The nanobody covers a mostly helical surface of its target, a DUF5655 domain-containing protein. Two stretches of the target chain meet there to form a patch of leucines and isoleucines, bordered by acidic and small polar side chains. All the structures and binding effects described here are model predictions, and experiments might show something different.

Target sequence: MEIGIVRNRLTRAIAGARERTQQRRERTVTAGRAYEQFLEVVATPLARQIASSLKAEGYSFTVFTPGGGLRLANDRGRDDFIEFALDAASEPAQVVCRVSHTHGSRTLSDERPVKPHTPPDALTEEDVLAFLLDALEPWIER

Starting nanobody, numbered sequentially rather than by an antibody scheme: QVQLQESGGGLVQAGGSLRLSCAASGNPKSLRTMGWYRQAPGKEREFVAAILLAGVGFYADSVKGRFTISRDNAKNTVYLQMNSLKPEDTAVYYCASLRSGYWGQGTQVTVSS

Predicted starting complex, target first:
């Protein structure tokens, strides 16, 4: 067994691993930038419009943008909110929402994608509207 | 499997009114938020209005004050009352289940000058 053959195979394996790491880093940065743009241009303006429409119907919700994030919170609930986040670990990266509801002393929460397998730059206003209205519906009683 | 069928489209003069209906059949009790979308030739589909199971309506800015969405849960039917129609309202109107992904076949609305 020649040492040169072993060295060449190891060199190629290391180079391949480094390339894969760099590609993952680049994808994460790109997804983060697209997510920030998505929040600013699409999700936050829409959440504010929804909150305004709900207020006209007697339901008080507040839009928070802590640290450049986005949360739509029910003012009448203790821990009732929809909070946006980026799932950069999935392939492709996707936008998820943590939906939290407190009933009595119990807090129930889940995390759902706005649209499965859809990166931030592929989400439309329609996608976000559909998600938000569906997530809000259990909190809107008649 | 849910089927959505729109009706009530047609030709109307500007300033006129139309009422669209969307009847749900199959297993419609799983439906919650329903909505209306429209698509004019050469344009992307756009949101018009949506209604929660509880009857609270949401509207695109372009139709607010002129259109009213409503529903009759006993009949599994959603309505869109369109008043003060304008030529730019001309489009195929689609009924949809916003989260379930069911879509109707569409009904043409044409508003003449």
């Amino acid at each position: 067994m020649e040492i040169g053959i072993v060295r060449n195979r190891l060199t190629r394996a290391i180079a391949g691993a480094r390339e894969r790491t760099q590609q993952r880093r680049e994808r994460t940065v790109t997804a983060g930038r697209a997510y920030e743009q998505f929040l600013e241009v699409v999700a936050t303006p829409l959440a504010r419009q929804i909150a305004s429409s709900l207020k006209a119907e007697g339901y008080s919700f507040t839009v928070f943008t802590p640290g450049g994030g986005l949360r739509l919170a029910n003012d009448r609930g203790r821990d009732d909110f929809i909070e946006f986040a980026l799932d950069a670990a999935s392939e492709p990266a996707q936008v998820v929402c943590r939906v939290s509801h407190t009933h009595g002393s119990r807090t129930l929460s889940d995390e759902r994608p706005v649209k499965p397998h859809t990166p931030p730059d592929a989400l439309t206003e329609e996608d976000v509207l559909a998600f938000l209205l569906d997530a809000l519906e259990p909190w809107i009683e008649r | 499997q849910v089927q959505l069928q729109e009706s009530g489209g047609g030709l109307v003069q500007a300033g006129g009114s139309l009422r669209l209906s969307c009847a749900a059949s199959g297993n419609p009790k799983s439906l919650r938020t329903m909505g209306w979308y429209r698509q004019a030739p050469g344009k992307e589909r756009e949101f018009v209005a949506a209604i929660l199971l509880a009857g609270v309506g949401f509207y695109a800015d372009s139709v607010k004050g002129r259109f009213t969405i409503s529903r009759d849960n006993a009949k599994n039917t959603v309505y869109l009352q369109m008043n003060s129609l304008k030529p730019e309202d001309t489009a195929v109107y689609y009924c949809a289940s916003l989260r379930s992904g069911y879509w109707g076949q569409g009904t043409q609305v044409t508003v003449s000058s």

At the outset, the binder's CDR2 lies across target L54, L133 and I140. CDR1 and CDR2 both hydrogen-bond to target E137, CDR3 meets target A130 and D134, and framework R45 forms a salt bridge with target E126.

The first variant combines A50S, L53A and G55R in CDR2, and it ranks far worse than the start. Binder L53 originally rests against target E137 and bonds to it through the backbone, while A50 only grazes target L133 and G55 has no steady partner. The variant has no reliable bound structure, so the damage cannot be traced to one mutation.

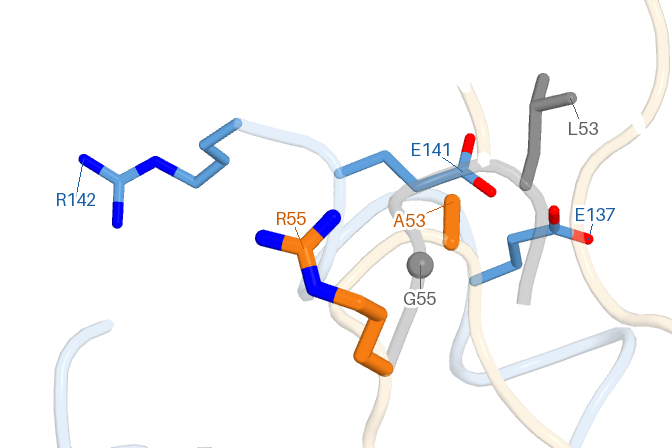
L53A and G55R near target E137, E141 and R142, with old side chains in gray, new ones in orange and target residues in blue. Dashes in these pictures mark polar contacts in a single prediction; some don't hold up in repeat predictions, and the text doesn't count them.

With R32L in CDR1, predicted binding is much weaker. The arginine lies against target E137, whereas the leucine variant cannot be placed with confidence. A long, positive side chain probably suits this acidic edge better than a hydrocarbon does.

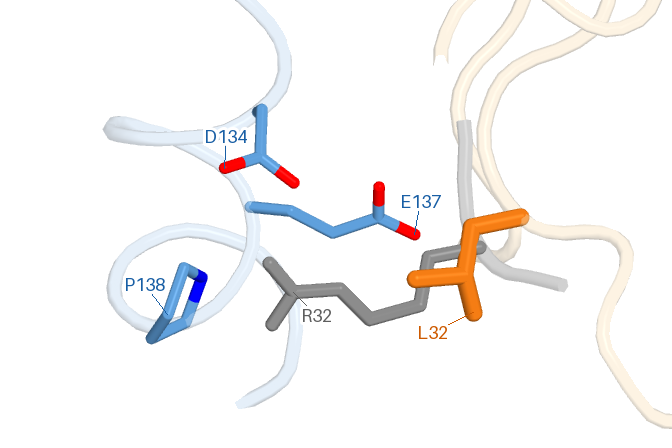
R32L beside target D134, E137 and P138.

L52V, in CDR2, ranks lower than the start. The leucine reaches target L133, E137 and I140, and with valine no dependable complex emerges. Valine is shorter and branches close to the backbone, so it may fail to reach into the hydrophobic patch.

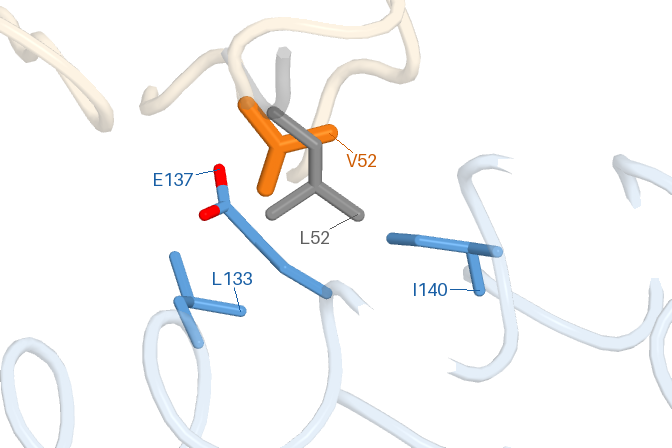
L52V with target L133, E137 and I140.

Pairing A54Q in CDR2 with L98I in CDR3 is predicted to weaken binding greatly. Binder A54 normally sits against target I140, and binder L98 against target A130. The variant's position on the target is uncertain, and either the added bulk or the shifted branch could be responsible. The starting design stays in place.

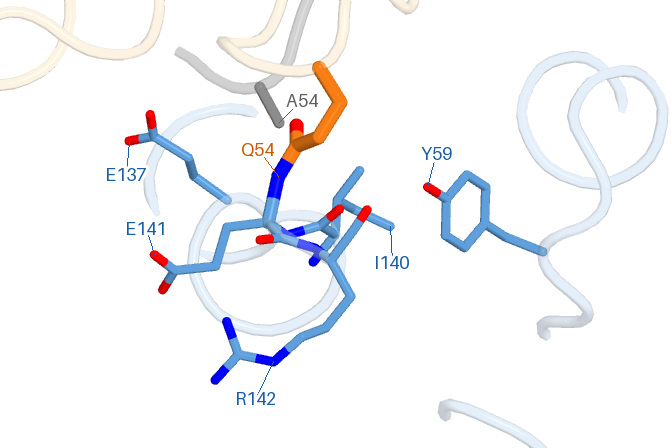
A54Q among target Y59, E137, I140, E141 and R142.

The CDR3 mutation R99N ranks better and gives a new best design so far. Asparagine stays against target D134 but gives up the arginine's salt bridge, and binder L53 loses its packing against target E137. These losses do not explain the gain, although they show that this salt bridge is dispensable in the model.

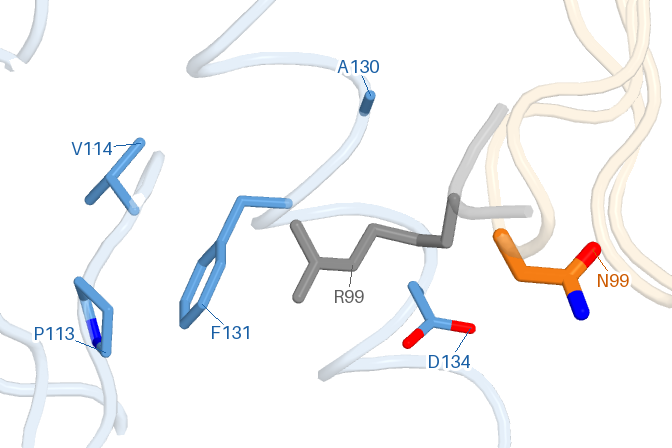
R99N near target A130, F131 and D134.

Adding L53K and F58I in CDR2 is predicted to strengthen binding, and both are carried forward. Lysine keeps the backbone hydrogen bond to target E137 and brings positive charge to an acidic neighborhood. Isoleucine retains the phenylalanine's contacts with target S53 and L54 but not those with I50 and L133. Elsewhere, binder A54 meets target E141, binder Y59 and K64 hydrogen-bond to target S53 and S52 respectively, and binder R32 leaves target E137. The loop may be settling more favorably, but neither mutation can be credited alone.

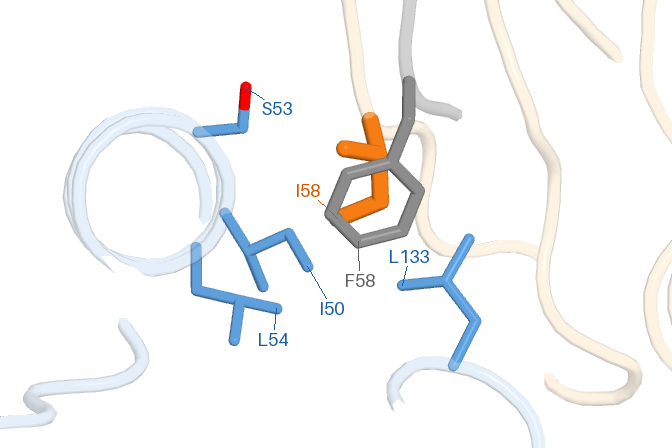
F58I with target I50, S53, L54 and L133.

A54W ranks far lower than the best design so far. The binder's alanine fits against target E141, and the tryptophan variant finds no convincing placement. Together with the earlier variant containing A54Q, this suggests that the position has little room.

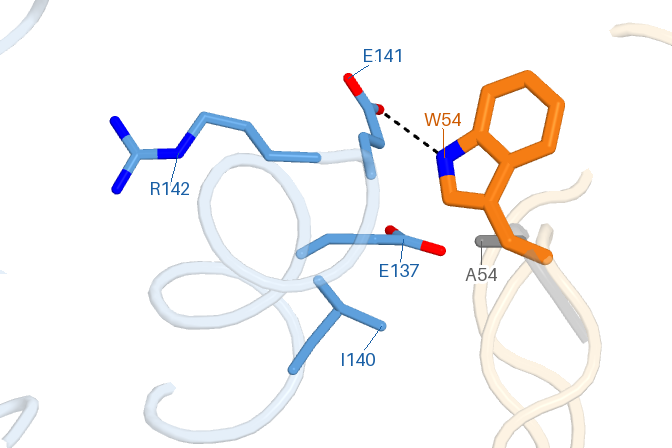
A54W beside target E137, I140, E141 and R142.

Predicted binding is weaker with N99G. The asparagine touches target D134 only lightly at this stage, and glycine just brushes target A130 and D134. Binder L98 shifts from target L129 to L133 and binder R32 returns to target E137, while binder K64 loses its bond to target S52. Glycine's flexibility may leave CDR3 less well ordered.

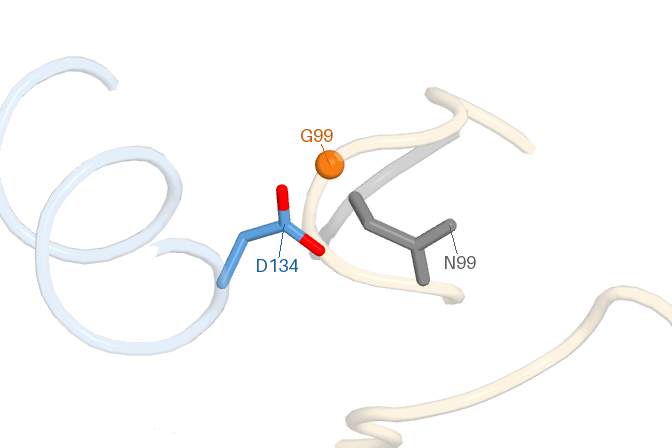
N99G next to target D134.

In CDR1, T33V ranks worse. Valine has nearly the shape of threonine and keeps the contact with target L133, but it lacks the hydroxyl, and the side-chain and backbone hydrogen bonds to target E137 disappear. Binder R32 gains a salt bridge to that glutamate, while binder A54 parts from target E141. A plausible cost is placing a methyl group where the carboxylate had a polar partner.

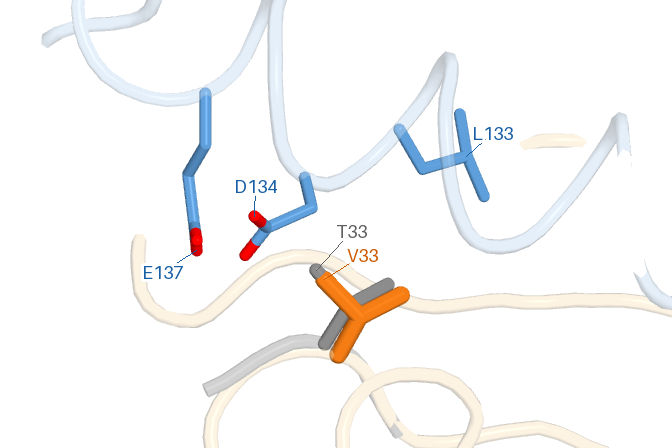
T33V with target L133, D134 and E137.

Together, R32Y, T33F and V56N make predicted binding far weaker. In the best design so far, binder R32 forms a salt bridge with target D134, T33 bonds to target E137, and V56 lies against target E57, Y59 and I140. No trustworthy complex is obtained for the variant. Lost charge, crowding in CDR1 and a polar amide in place of valine could each contribute.

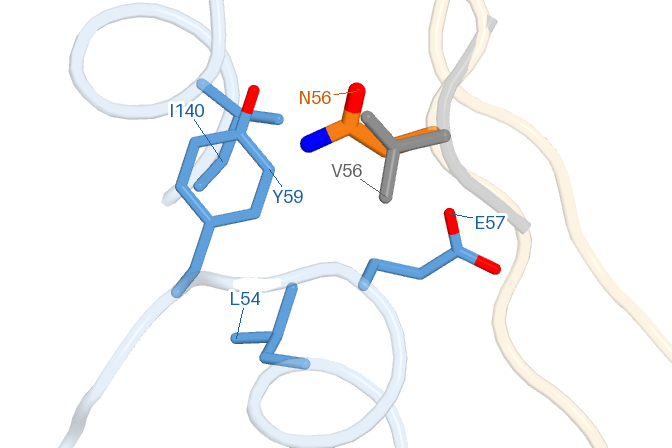
V56N, overlaid on the earlier design's pose, with target L54, E57, Y59 and I140.

L52F ranks higher and joins the best design so far. Where leucine now reaches only target E137 and I140, phenylalanine also covers target L54, L133 and L136. Binder I58 and L98 close in on target L133 as well, although binder K64 loses its bond to target S52. The ring appears to fill the hydrophobic patch more completely, which agrees with the poorer showing of the smaller valine.

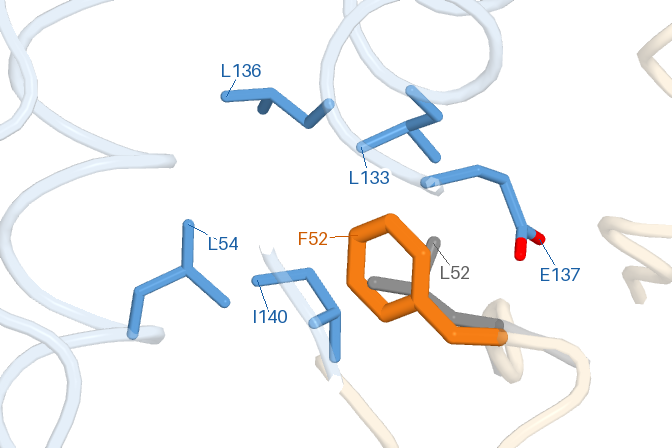
L52F among target L54, L133, L136, E137 and I140.

F52Y leaves the ranking about the same, so phenylalanine stays. Tyrosine hydrogen-bonds to the backbone of target L133 and reaches target E141, but lets go of target L54 and L136. Binder T33 and K53 lose their hydrogen bonds to target E137, while binder R32, F47 and K53 gain polar links to target E137, E125 and E141, respectively. The gains and losses seem to cancel.

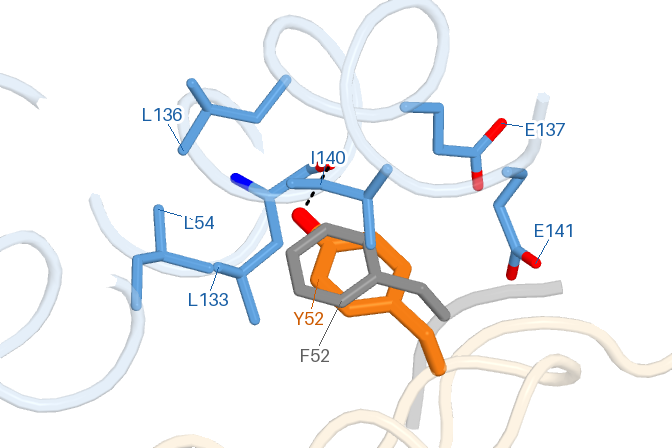
F52Y with target L54, L133, L136, E137, I140 and E141.

A variant carrying L31I, N99Q and S100T ranks lower. Binder positions 31 and 100 make no lasting target contact before or after, and glutamine only skims target A130, L133 and D134, where asparagine rested against D134. Binder T33 loses its bonds to target E137, and F52 slips off target L54. New contacts with target Q49, I50 and E137 apparently do not compensate, and the responsible mutation is unclear.

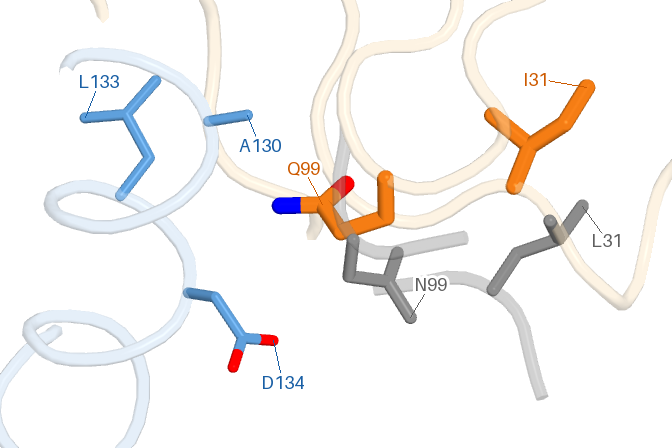
N99Q and L31I with target A130, L133 and D134.

The combination of T33G, Y59K and N99Q is predicted to strengthen binding, and all three are kept. This time binder Q99 lies against target A130 and D134, hydrogen-bonding to the backbone of the former and the side chain of the latter. Binder K59 bonds through its backbone to target S53, which the tyrosine was only grazing. Glycine forfeits the threonine's bonds to target E137, but the backbone of binder A54 takes up that partner. Binder A50 also meets target L129, and I58 trades target L133 for I50. Removing the side chain at position 33 may let the loops settle differently, as valine could not, though no single mutation is isolated. The contacts of Q99 evidently depend on the mutations that accompany it.

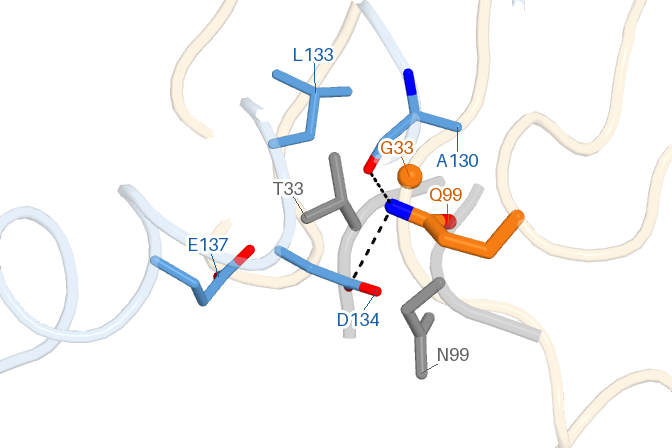
N99Q and T33G with target A130, L133, D134 and E137.

F52I with K59L ranks far worse. Isoleucine holds on to target L133 and I140 but loses the ring's contacts with target L54, L136 and E137. Leucine preserves the backbone bond to target S53. Binder Y37 and A50 also come away from target L129, and binder K53 loses its bond to target E137. Loss of the ring is the likelier cause, given the other variants at position 52, but K59L may contribute.

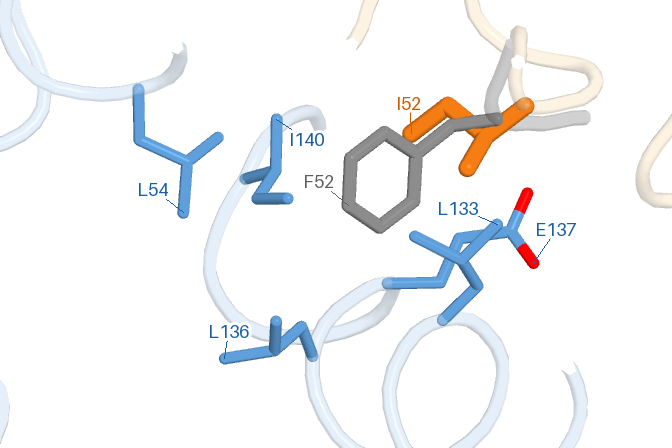
F52I among target L54, L133, L136, E137 and I140.

The best design overall carries T33G, L52F, L53K, F58I, Y59K and R99Q relative to the start. It ranks far better than the starting nanobody, and its interface is predicted with confidence.

Final sequence: QVQLQESGGGLVQAGGSLRLSCAASGNPKSLRGMGWYRQAPGKEREFVAAIFKAGVGIKADSVKGRFTISRDNAKNTVYLQMNSLKPEDTAVYYCASLQSGYWGQGTQVTVSS

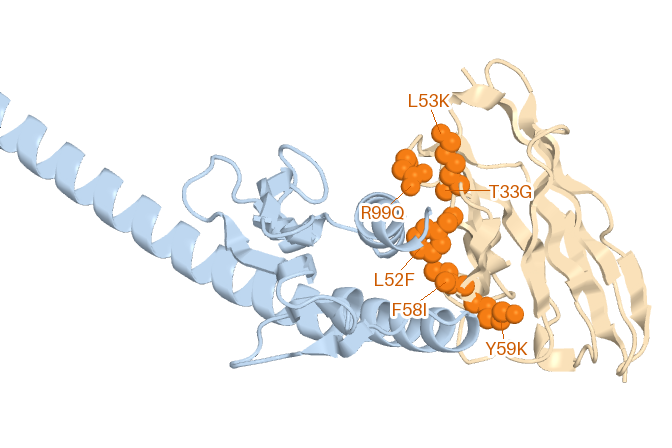
The whole final complex, with the target in pale blue, the binder in pale orange and side chains that differ from the start as orange spheres.

Against this target, the predictions favor an aromatic ring at binder position 52, where phenylalanine spans target L54, L133, L136 and I140. Binder F47, V56, I58 and L98 extend the hydrophobic cover. Along the acidic border, the favored design pairs binder R32 with target D134 and R45 with target E126, and places a neutral amide at position 99. The CDR2 backbone supplies hydrogen bonds from positions 53 and 54 to target E137 and from position 59 to target S53. Lysines at 53 and 59 and glycine at 33 are supported only in combination with other mutations.

The predictions disfavor valine, and probably isoleucine, at binder position 52, as well as a bulky replacement for the small alanine at 54. They also argue against leucine in place of R32, valine at 33 and glycine at 99.